The site on this MoaD/ThiS family protein from Paenibacillus poses a problem of mixed chemistry. Exposed leucine, valine and isoleucine side chains lie beside acidic and amide groups, so a binder must cover a greasy surface without leaving its polar neighbours buried and unpaired. Our binder is a 116-residue nanobody, and both chains are numbered sequentially, without an antibody numbering scheme. Every structure here is a prediction, and every effect on binding is a model's judgement of the interface rather than a measurement.

Target sequence: MITVILPQFLTSLARNQQEIQVEVTDLAELENYLASSFPALKEKLWESNGTTKRNVLFVLNDNLIKFEDYKVIQFKQDDELNIILQFAGG

Starting nanobody: QVQLVESGGGLVRTGGSLRLSCAASGSISSRHLFKWYRQAPGLQREWIATIGRKSLVYYASSVEGRFTGSRENEETVYLYLNNLEPEDTAVYYCEVFNLRTQESYWGQGTQVTVSS

Co-folded model of the target and the binder:
């Protein structure tokens, strides 16, 4: 069970929750969970081909995750995962 | 409350280098990220780097390979600007983003001018 902390702009896509509790062990499982439970939120965070959108970053327990580590990180119980958006071209 | 001061801007010739600094004061913790932006005259502000807790840095593609970010400590980050081109002329801004509260704080900016 991890806590996912959402950008303010996306909370309406998660029943107005800024934090959601999710039983997943990695980012691929998180994508699948969101595709089932909050599909509009998943569409804001992942491309249809399964890669993350370019402006999305993940922070695990206050540590920014390297892009090359996305497929190998393993979540532990009570981990906190911040999802943040970058302004691009703005 | 957080206040930011950018410094290190100036006039430099094409191919030159500068180091920008962003110093934060106030309540700063490991839950704060630093971001660098720039704004050229007549253009919209452009994100260029995000600097995490342990100097882990993400870059915009426009600056990757030329700019290097680092975090000195919880309150201070640097941006090293190398191989500067006239197109890099802009005001460079620092933002501190609080991961917990989602609040942002901005500095006043520092001018970088690259002459040909």
């Amino acid at each position: 069970m991890i806590t996912v902390i959402l950008p303010q702009f996306l909370t309406s896509l998660a029943r107005n929750q800024q934090e959601i509790q999710v039983e997943v062990t990695d980012l691929a499982e998180l994508e699948n969970y969101l595709a089932s439970s909050f599909p509009a939120l998943k569409e804001k965070l992942w491309e249809s081909n399964g890669t993350t959108k370019r402006n999305v970053l993940f922070v695990l327990n206050d540590n920014l995750i390297k892009f090359e580590d996305y497929k190998v990180i393993q979540f532990k119980q009570d981990d906190e995962l911040n999802i943040i958006l970058q302004f691009a071209g703005g | 409350q957080v206040q930011l001061v950018e410094s290190g801007g100036g006039l430099v010739r094409t191919g030159g280098s500068l180091r920008l600094s962003c110093a934060a004061s106030g309540s700063i913790s490991s839950r704060h990220l630093f971001k660098w932006y720039r704004q050229a005259p007549g253009l919209q502000r452009e994100w260029i780097a995000t600097i995490g807790r342990k100097s882990l840095v993400y870059y915009a593609s426009s600056v990757e390979g030329r700019f290097t970010g680092s975090r000195e400590n919880e309150e201070t980050v640097y941006l090293y600007l190398n191989n500067l081109e006239p197109e890099d002329t802009a005001v460079y801004y620092c933002e501190v983003f609080n991961l917990r509260t989602q609040e942002s704080y901005w500095g006043q900016g520092t001018q970088v001018t690259v002459s040909s």

Each step is compared with the parent sequence, the best design up to that point.

## Step 1: position 53

We begin with lysine in place of Arg53, a CDR2 residue that only grazes the target's Asn61, Asp62 and Asn63. Predicted affinity holds level, and the parent sequence stays. The lysine meets Asn63 and hydrogen-bonds to it, but the binder's Arg31 loses its salt bridge to target Glu80, perhaps cancelling the gain.

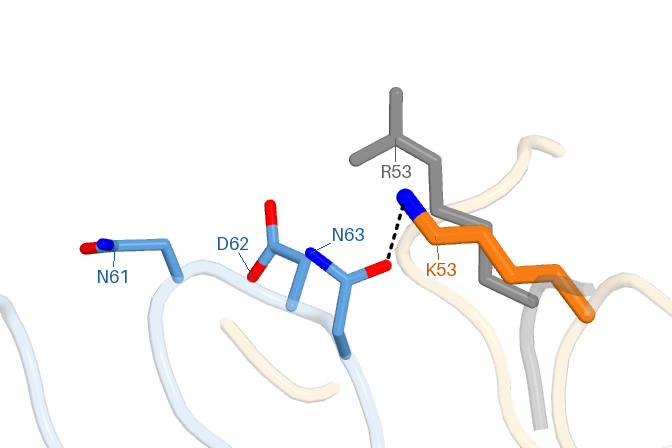
Lysine (orange) in place of Arg53 (gray), with the target's Asn61, Asp62 and Asn63 (blue). Only one of the repeated predictions is pictured each time, with dashes for its possible hydrogen bonds; the discussion ignores those that don't recur across predictions.

## Step 2: positions 33 and 56

Glutamate goes in place of Leu33 in CDR1, which brushes target Val59 and Ile84, and histidine in place of Leu56 in CDR2, which rests against target Leu64 and Lys66. Predicted affinity falls sharply, and the pair is discarded. The model cannot place this variant reliably. Both replacements bring polar groups to hydrophobic surface, so either could be responsible.

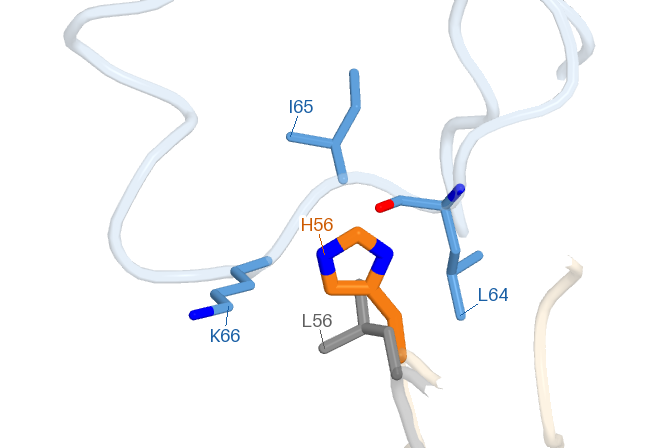
Histidine in place of Leu56, overlaid on the earlier pose beside target Leu64, Ile65 and Lys66.

## Step 3: positions 30 and 56

Next come proline in place of Ser30, in CDR1 at the fringe of target Asp62, and phenylalanine in place of Leu56, against target Leu64 and Lys66. The prediction is essentially unchanged, and neither is kept. Both new residues keep the old partners, suggesting that position 56 tolerates a hydrophobic ring. New hydrogen bonds from the binder's Tyr58 and Gln102 bring no net benefit.

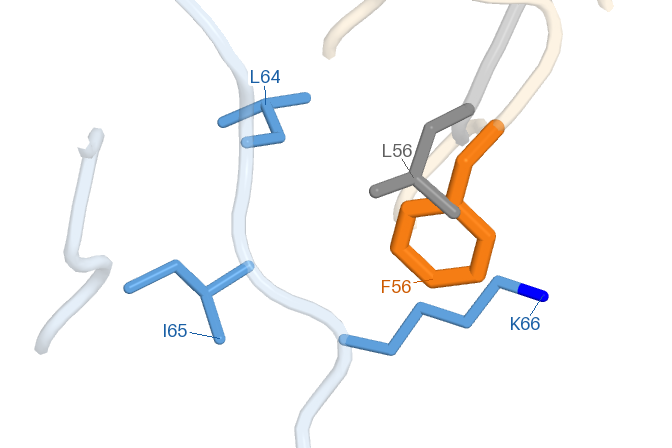
Phenylalanine in place of Leu56, with target Leu64, Ile65 and Lys66.

## Step 4: position 102

Histidine goes in place of Gln102, a CDR3 residue loosely adjoining target residues 5 to 8, Gln18 and Asn82. Predicted affinity hardly moves, so glutamine stays. The ring lies against Ile5, Leu6 and Pro7 and hydrogen-bonds to Asn82 and the Leu6 backbone. A lost backbone hydrogen bond between binder Arg45 and target Gly90 may offset this.

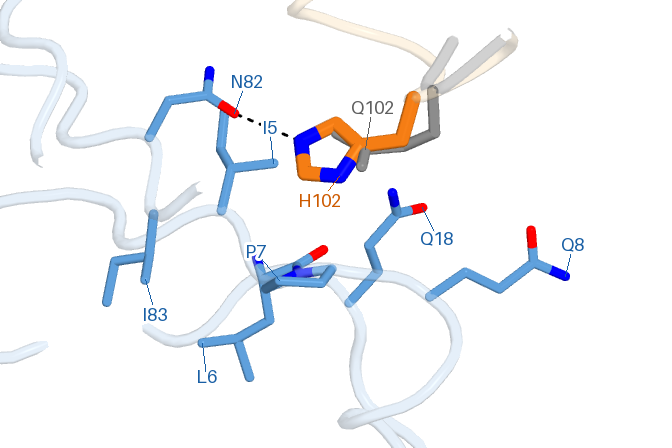
Histidine in place of Gln102, with target Ile5, Leu6, Pro7, Gln8, Gln18, Asn82 and Ile83.

## Step 5: positions 99 and 101

CDR3 takes arginine in place of Leu99 and valine in place of Thr101. The leucine contacts target Val59, Asp62, Asn82 and Ile84, while the threonine has no consistent partner. By the model, this variant is far less likely to bind, and it is dropped. No dependable complex emerges. A charge forced onto the valine and isoleucine is the likelier cause, though the replacements are not tested separately.

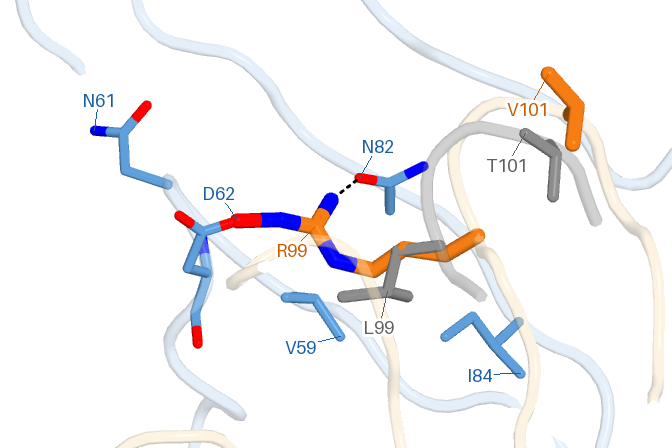
Arginine in place of Leu99 and valine in place of Thr101, with target Val59, Asn61, Asp62, Asn82 and Ile84.

## Step 6: positions 31 and 52

Here we have histidine in place of Arg31, which forms salt bridges from CDR1 to target Asp62 and Glu80, and isoleucine in place of Gly52, which just reaches target Leu64 from CDR2. Predicted affinity decreases steeply, leaving the parent sequence standing. The binding geometry becomes uncertain. Histidine is mostly uncharged and isoleucine needs much more room than glycine, so both are suspect.

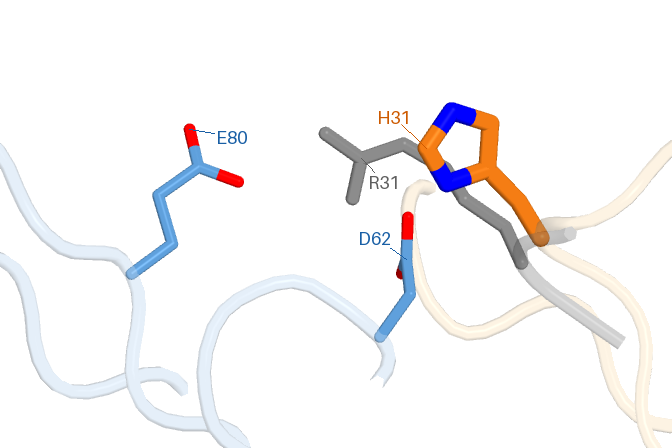
Histidine in place of Arg31, with target Asp62 and Glu80.

## Step 7: position 50

Glutamine goes in place of Thr50, a CDR2 residue that touches target Leu57 and hydrogen-bonds to target Gln86. The variant comes out far behind in the prediction and is set aside, with no trustworthy pose to inspect. Threonine offers a methyl and a hydroxyl within a short reach, and glutamine is probably too long to serve both partners.

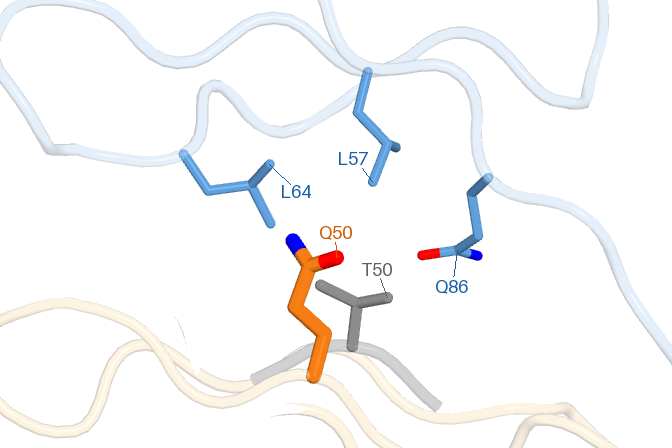
Glutamine in place of Thr50, with target Leu57, Leu64 and Gln86.

## Step 8: positions 31 and 97

This step pairs lysine in place of Arg31, the partner of target Asp62 and Glu80, with tyrosine in place of Phe97, which lies against target Ile84 from CDR3. Predicted affinity rises, and both enter the parent sequence. Lysine keeps the salt bridges and tyrosine keeps the ring contact. Binder Gln102 gains a hydrogen bond to target Gln18, while binder Arg45 loses its bond to target Gly90. These shifts do not clearly explain the gain, and neither replacement can be credited alone.

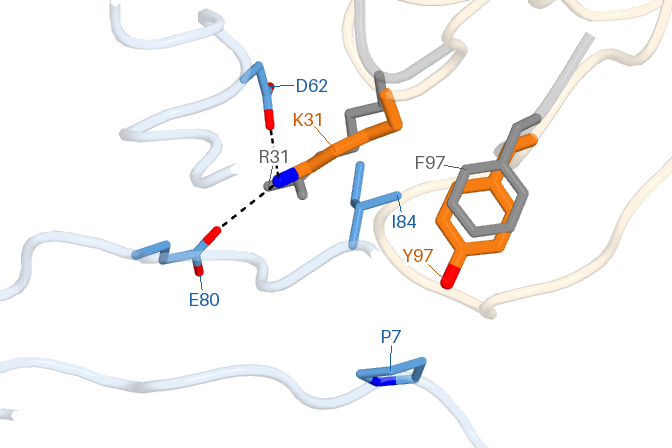
Lysine in place of Arg31 and tyrosine in place of Phe97, with target Pro7, Asp62, Glu80 and Ile84.

## Step 9: positions 31 and 97

Now histidine goes in place of Lys31, beside the same two target acids, and valine in place of Tyr97, against target Ile84. Predicted affinity falls, so lysine and tyrosine remain. Histidine hydrogen-bonds to Asp62 but forms no salt bridge, and valine has no stable target contact. The binder's Ser30, which hydrogen-bonds to Asp62 in the parent sequence, also lets go. Lost charge and lost reach could both contribute.

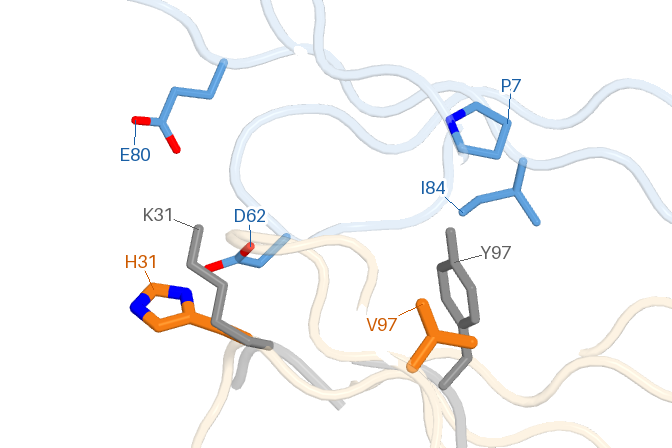
Histidine in place of Lys31 and valine in place of Tyr97, with target Pro7, Asp62, Glu80 and Ile84.

## Step 10: position 56

Valine goes in place of Leu56, against target Leu64 and Lys66. The model finds this design more likely to bind, and it becomes the parent sequence. Valine keeps both partners, while the neighbouring binder Tyr58 gains contact with target Leu64 and Ile65. Binder Gln102 also trades target Gln18 for the Leu6 backbone. The shorter side chain may let CDR2 settle closer.

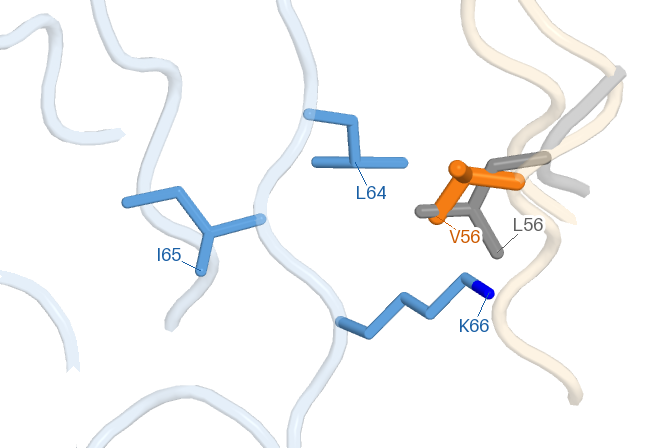
Valine in place of Leu56, with target Leu64, Ile65 and Lys66.

## Step 11: positions 30 and 97

We try alanine in place of Ser30, now hydrogen-bonded to target Asp62, and leucine in place of Tyr97, on target Ile84. This pair comes out behind in the prediction and is not retained. Both residues only skim their partners, and binder Gln102 loses its hydrogen bonds to the target backbone. A new salt bridge from binder Arg100 to target Glu80 apparently cannot replace what the hydroxyl and ring supplied.

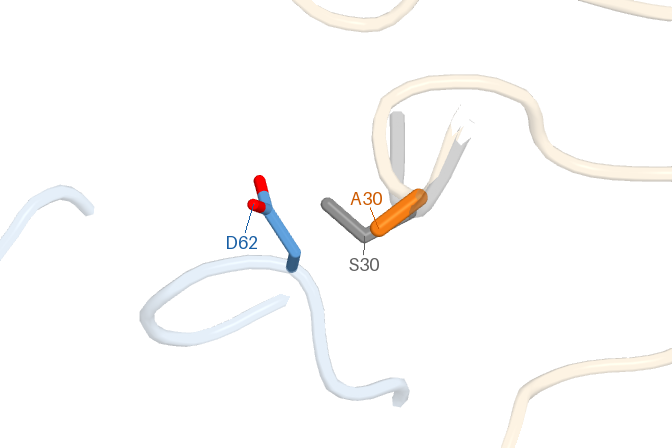
Alanine in place of Ser30, with target Asp62.

## Step 12: positions 30 and 56

Glycine goes in place of Ser30, the partner of target Asp62, and isoleucine in place of Val56, against target Leu64 and Lys66. Predicted affinity decreases, and the parent sequence stays. Isoleucine keeps valine's contacts, but glycine loses the hydrogen bond, and the backbone of binder Leu99 releases target Asn82. The missing hydroxyl is a plausible cause, though the extra bulk at 56 may also count.

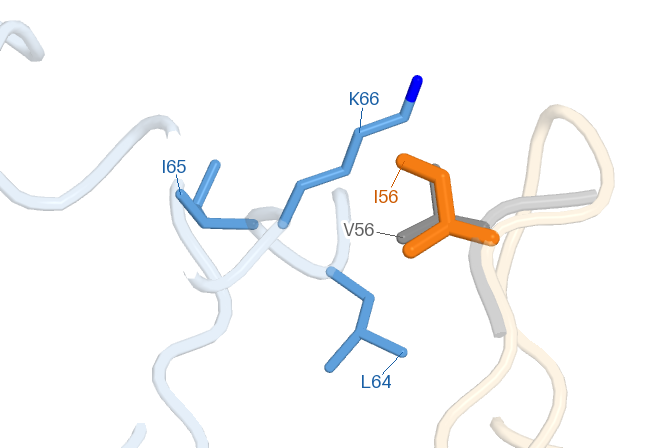
Isoleucine in place of Val56, with target Leu64, Ile65 and Lys66.

## Step 13: position 52

Tryptophan goes in place of Gly52, which makes only glancing contact with target Leu64. Predicted affinity falls a long way, so glycine stays. The indole does reach Leu64 and hydrogen-bonds to the backbone of target Asp62. However, binder Ser30 loses Asp62 and binder Lys31 loses target Glu80, as though the ring wedges CDR1 away from the acids.

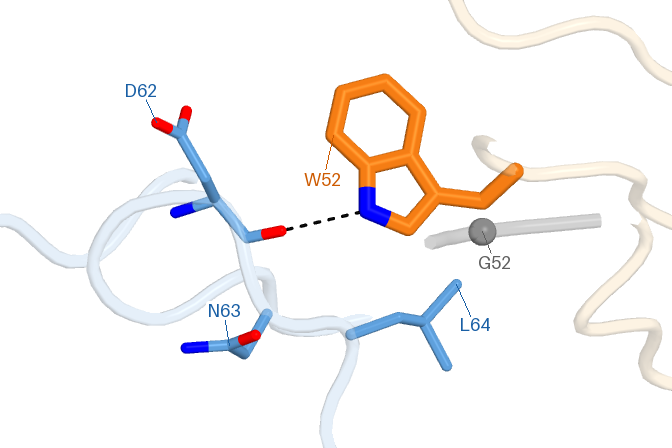
Tryptophan in place of Gly52, with target Asp62, Asn63 and Leu64.

## Step 14: position 54

Next is asparagine in place of Lys54, in CDR2 at the edge of target Asn63. Predicted affinity is about the same, and lysine is retained. Asparagine is just as peripheral, so charge here seems to matter little.

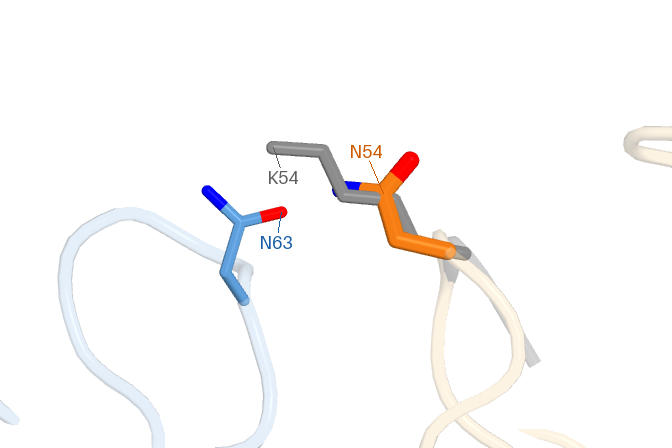
Asparagine in place of Lys54, with target Asn63.

## Step 15: position 58

Valine goes in place of Tyr58 in CDR2. The tyrosine spans target Leu57 and residues 64 to 67, hydrogen-bonding to Tyr70 and the backbone of Ile65 and Phe67. Predicted affinity increases, and valine joins the parent sequence. It gives up those hydrogen bonds but retains Leu57, Leu64 and Phe67, and binder Thr50 now reaches Leu64, although binder Leu99 loosens its hold on target Asn82 and Ile84. A compact side chain may fit this hydrophobic patch better, but the contacts alone would not foretell the gain.

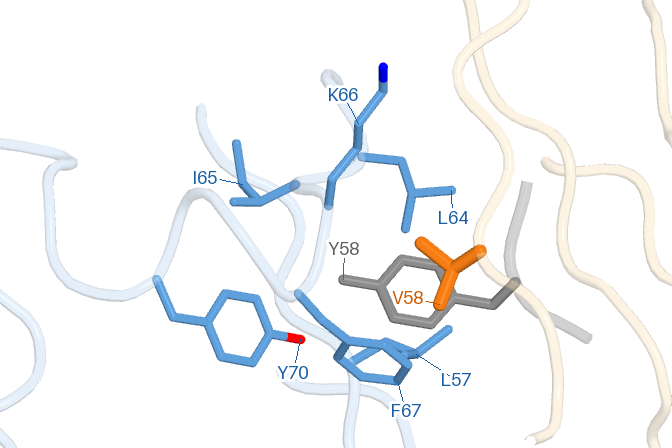
Valine in place of Tyr58, with target Leu57, Leu64, Ile65, Lys66, Phe67 and Tyr70.

## Step 16: position 52

With Val58 present, tryptophan again goes in place of Gly52, near target Leu64. The variant is much less likely to bind, by the model, and is discarded. The ring contacts target Asp62 and Leu64, and binder Arg53 gains a salt bridge to Asp62, but binder Ser30 and Lys31 lose contacts with that aspartate. Trimming position 58 does not seem to relieve the crowding.

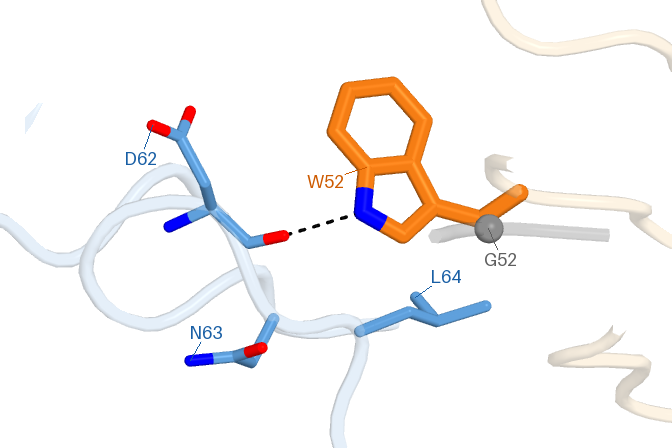
Tryptophan in place of Gly52 in the Val58 design, with target Asp62, Asn63 and Leu64.

## Step 17: position 52

Leucine goes in place of Gly52, still only lightly touching target Leu64. Predicted affinity decreases markedly, and glycine is kept. Leucine contacts target Val59, Asp62, Asn63 and Leu64, yet binder Ser30 loses Asp62 and binder Lys31 loses target Glu80. Even a medium-sized side chain appears to displace CDR1.

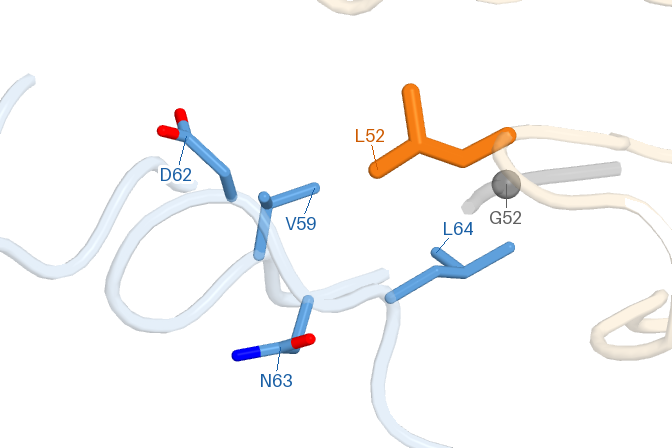
Leucine in place of Gly52, with target Val59, Asp62, Asn63 and Leu64.

## What this target wants

The best design is that of step 15, carrying Lys31, Val56, Val58 and Tyr97. Its interface is modelled confidently, and it comes out far ahead of the start in the prediction.

Final nanobody: QVQLVESGGGLVRTGGSLRLSCAASGSISSKHLFKWYRQAPGLQREWIATIGRKSVVVYASSVEGRFTGSRENEETVYLYLNNLEPEDTAVYYCEVYNLRTQESYWGQGTQVTVSS

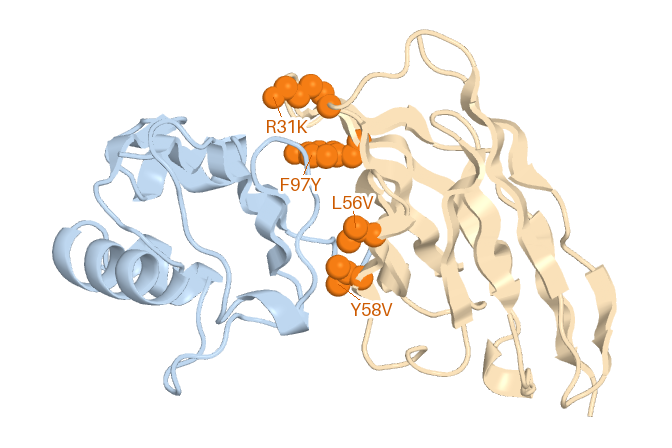
The final complex, with the target pale blue, the binder pale orange and the side chains that differ from the start as orange spheres.

At the target's acidic Asp62 and Glu80, the predictions favor a positive charge at binder position 31, supported by the hydroxyl of Ser30. Over target Leu57, Leu64 and Phe67, they favor compact hydrophobic residues, with valines at 56 and 58. The short Thr50 links that patch to target Gln86, which also hydrogen-bonds to binder Lys35 and Trp47. In CDR3, they favor an aromatic ring at 97 against target Ile84 and leucine at 99 against target Val59, while Gln102 bonds to the backbone of target Leu6 and Gln8. The preferences at 30, 31, 97 and 99 rest on paired replacements and are less certain.

The predictions argue most clearly against bulk at Gly52 and the longer glutamine at 50, and more tentatively against charges at 33 or 99, beside the target's hydrophobic residues. Added contacts are a poor guide here: the model prefers small side chains in CDR2 that cover the greasy patch and leave CDR1 paired with the acids.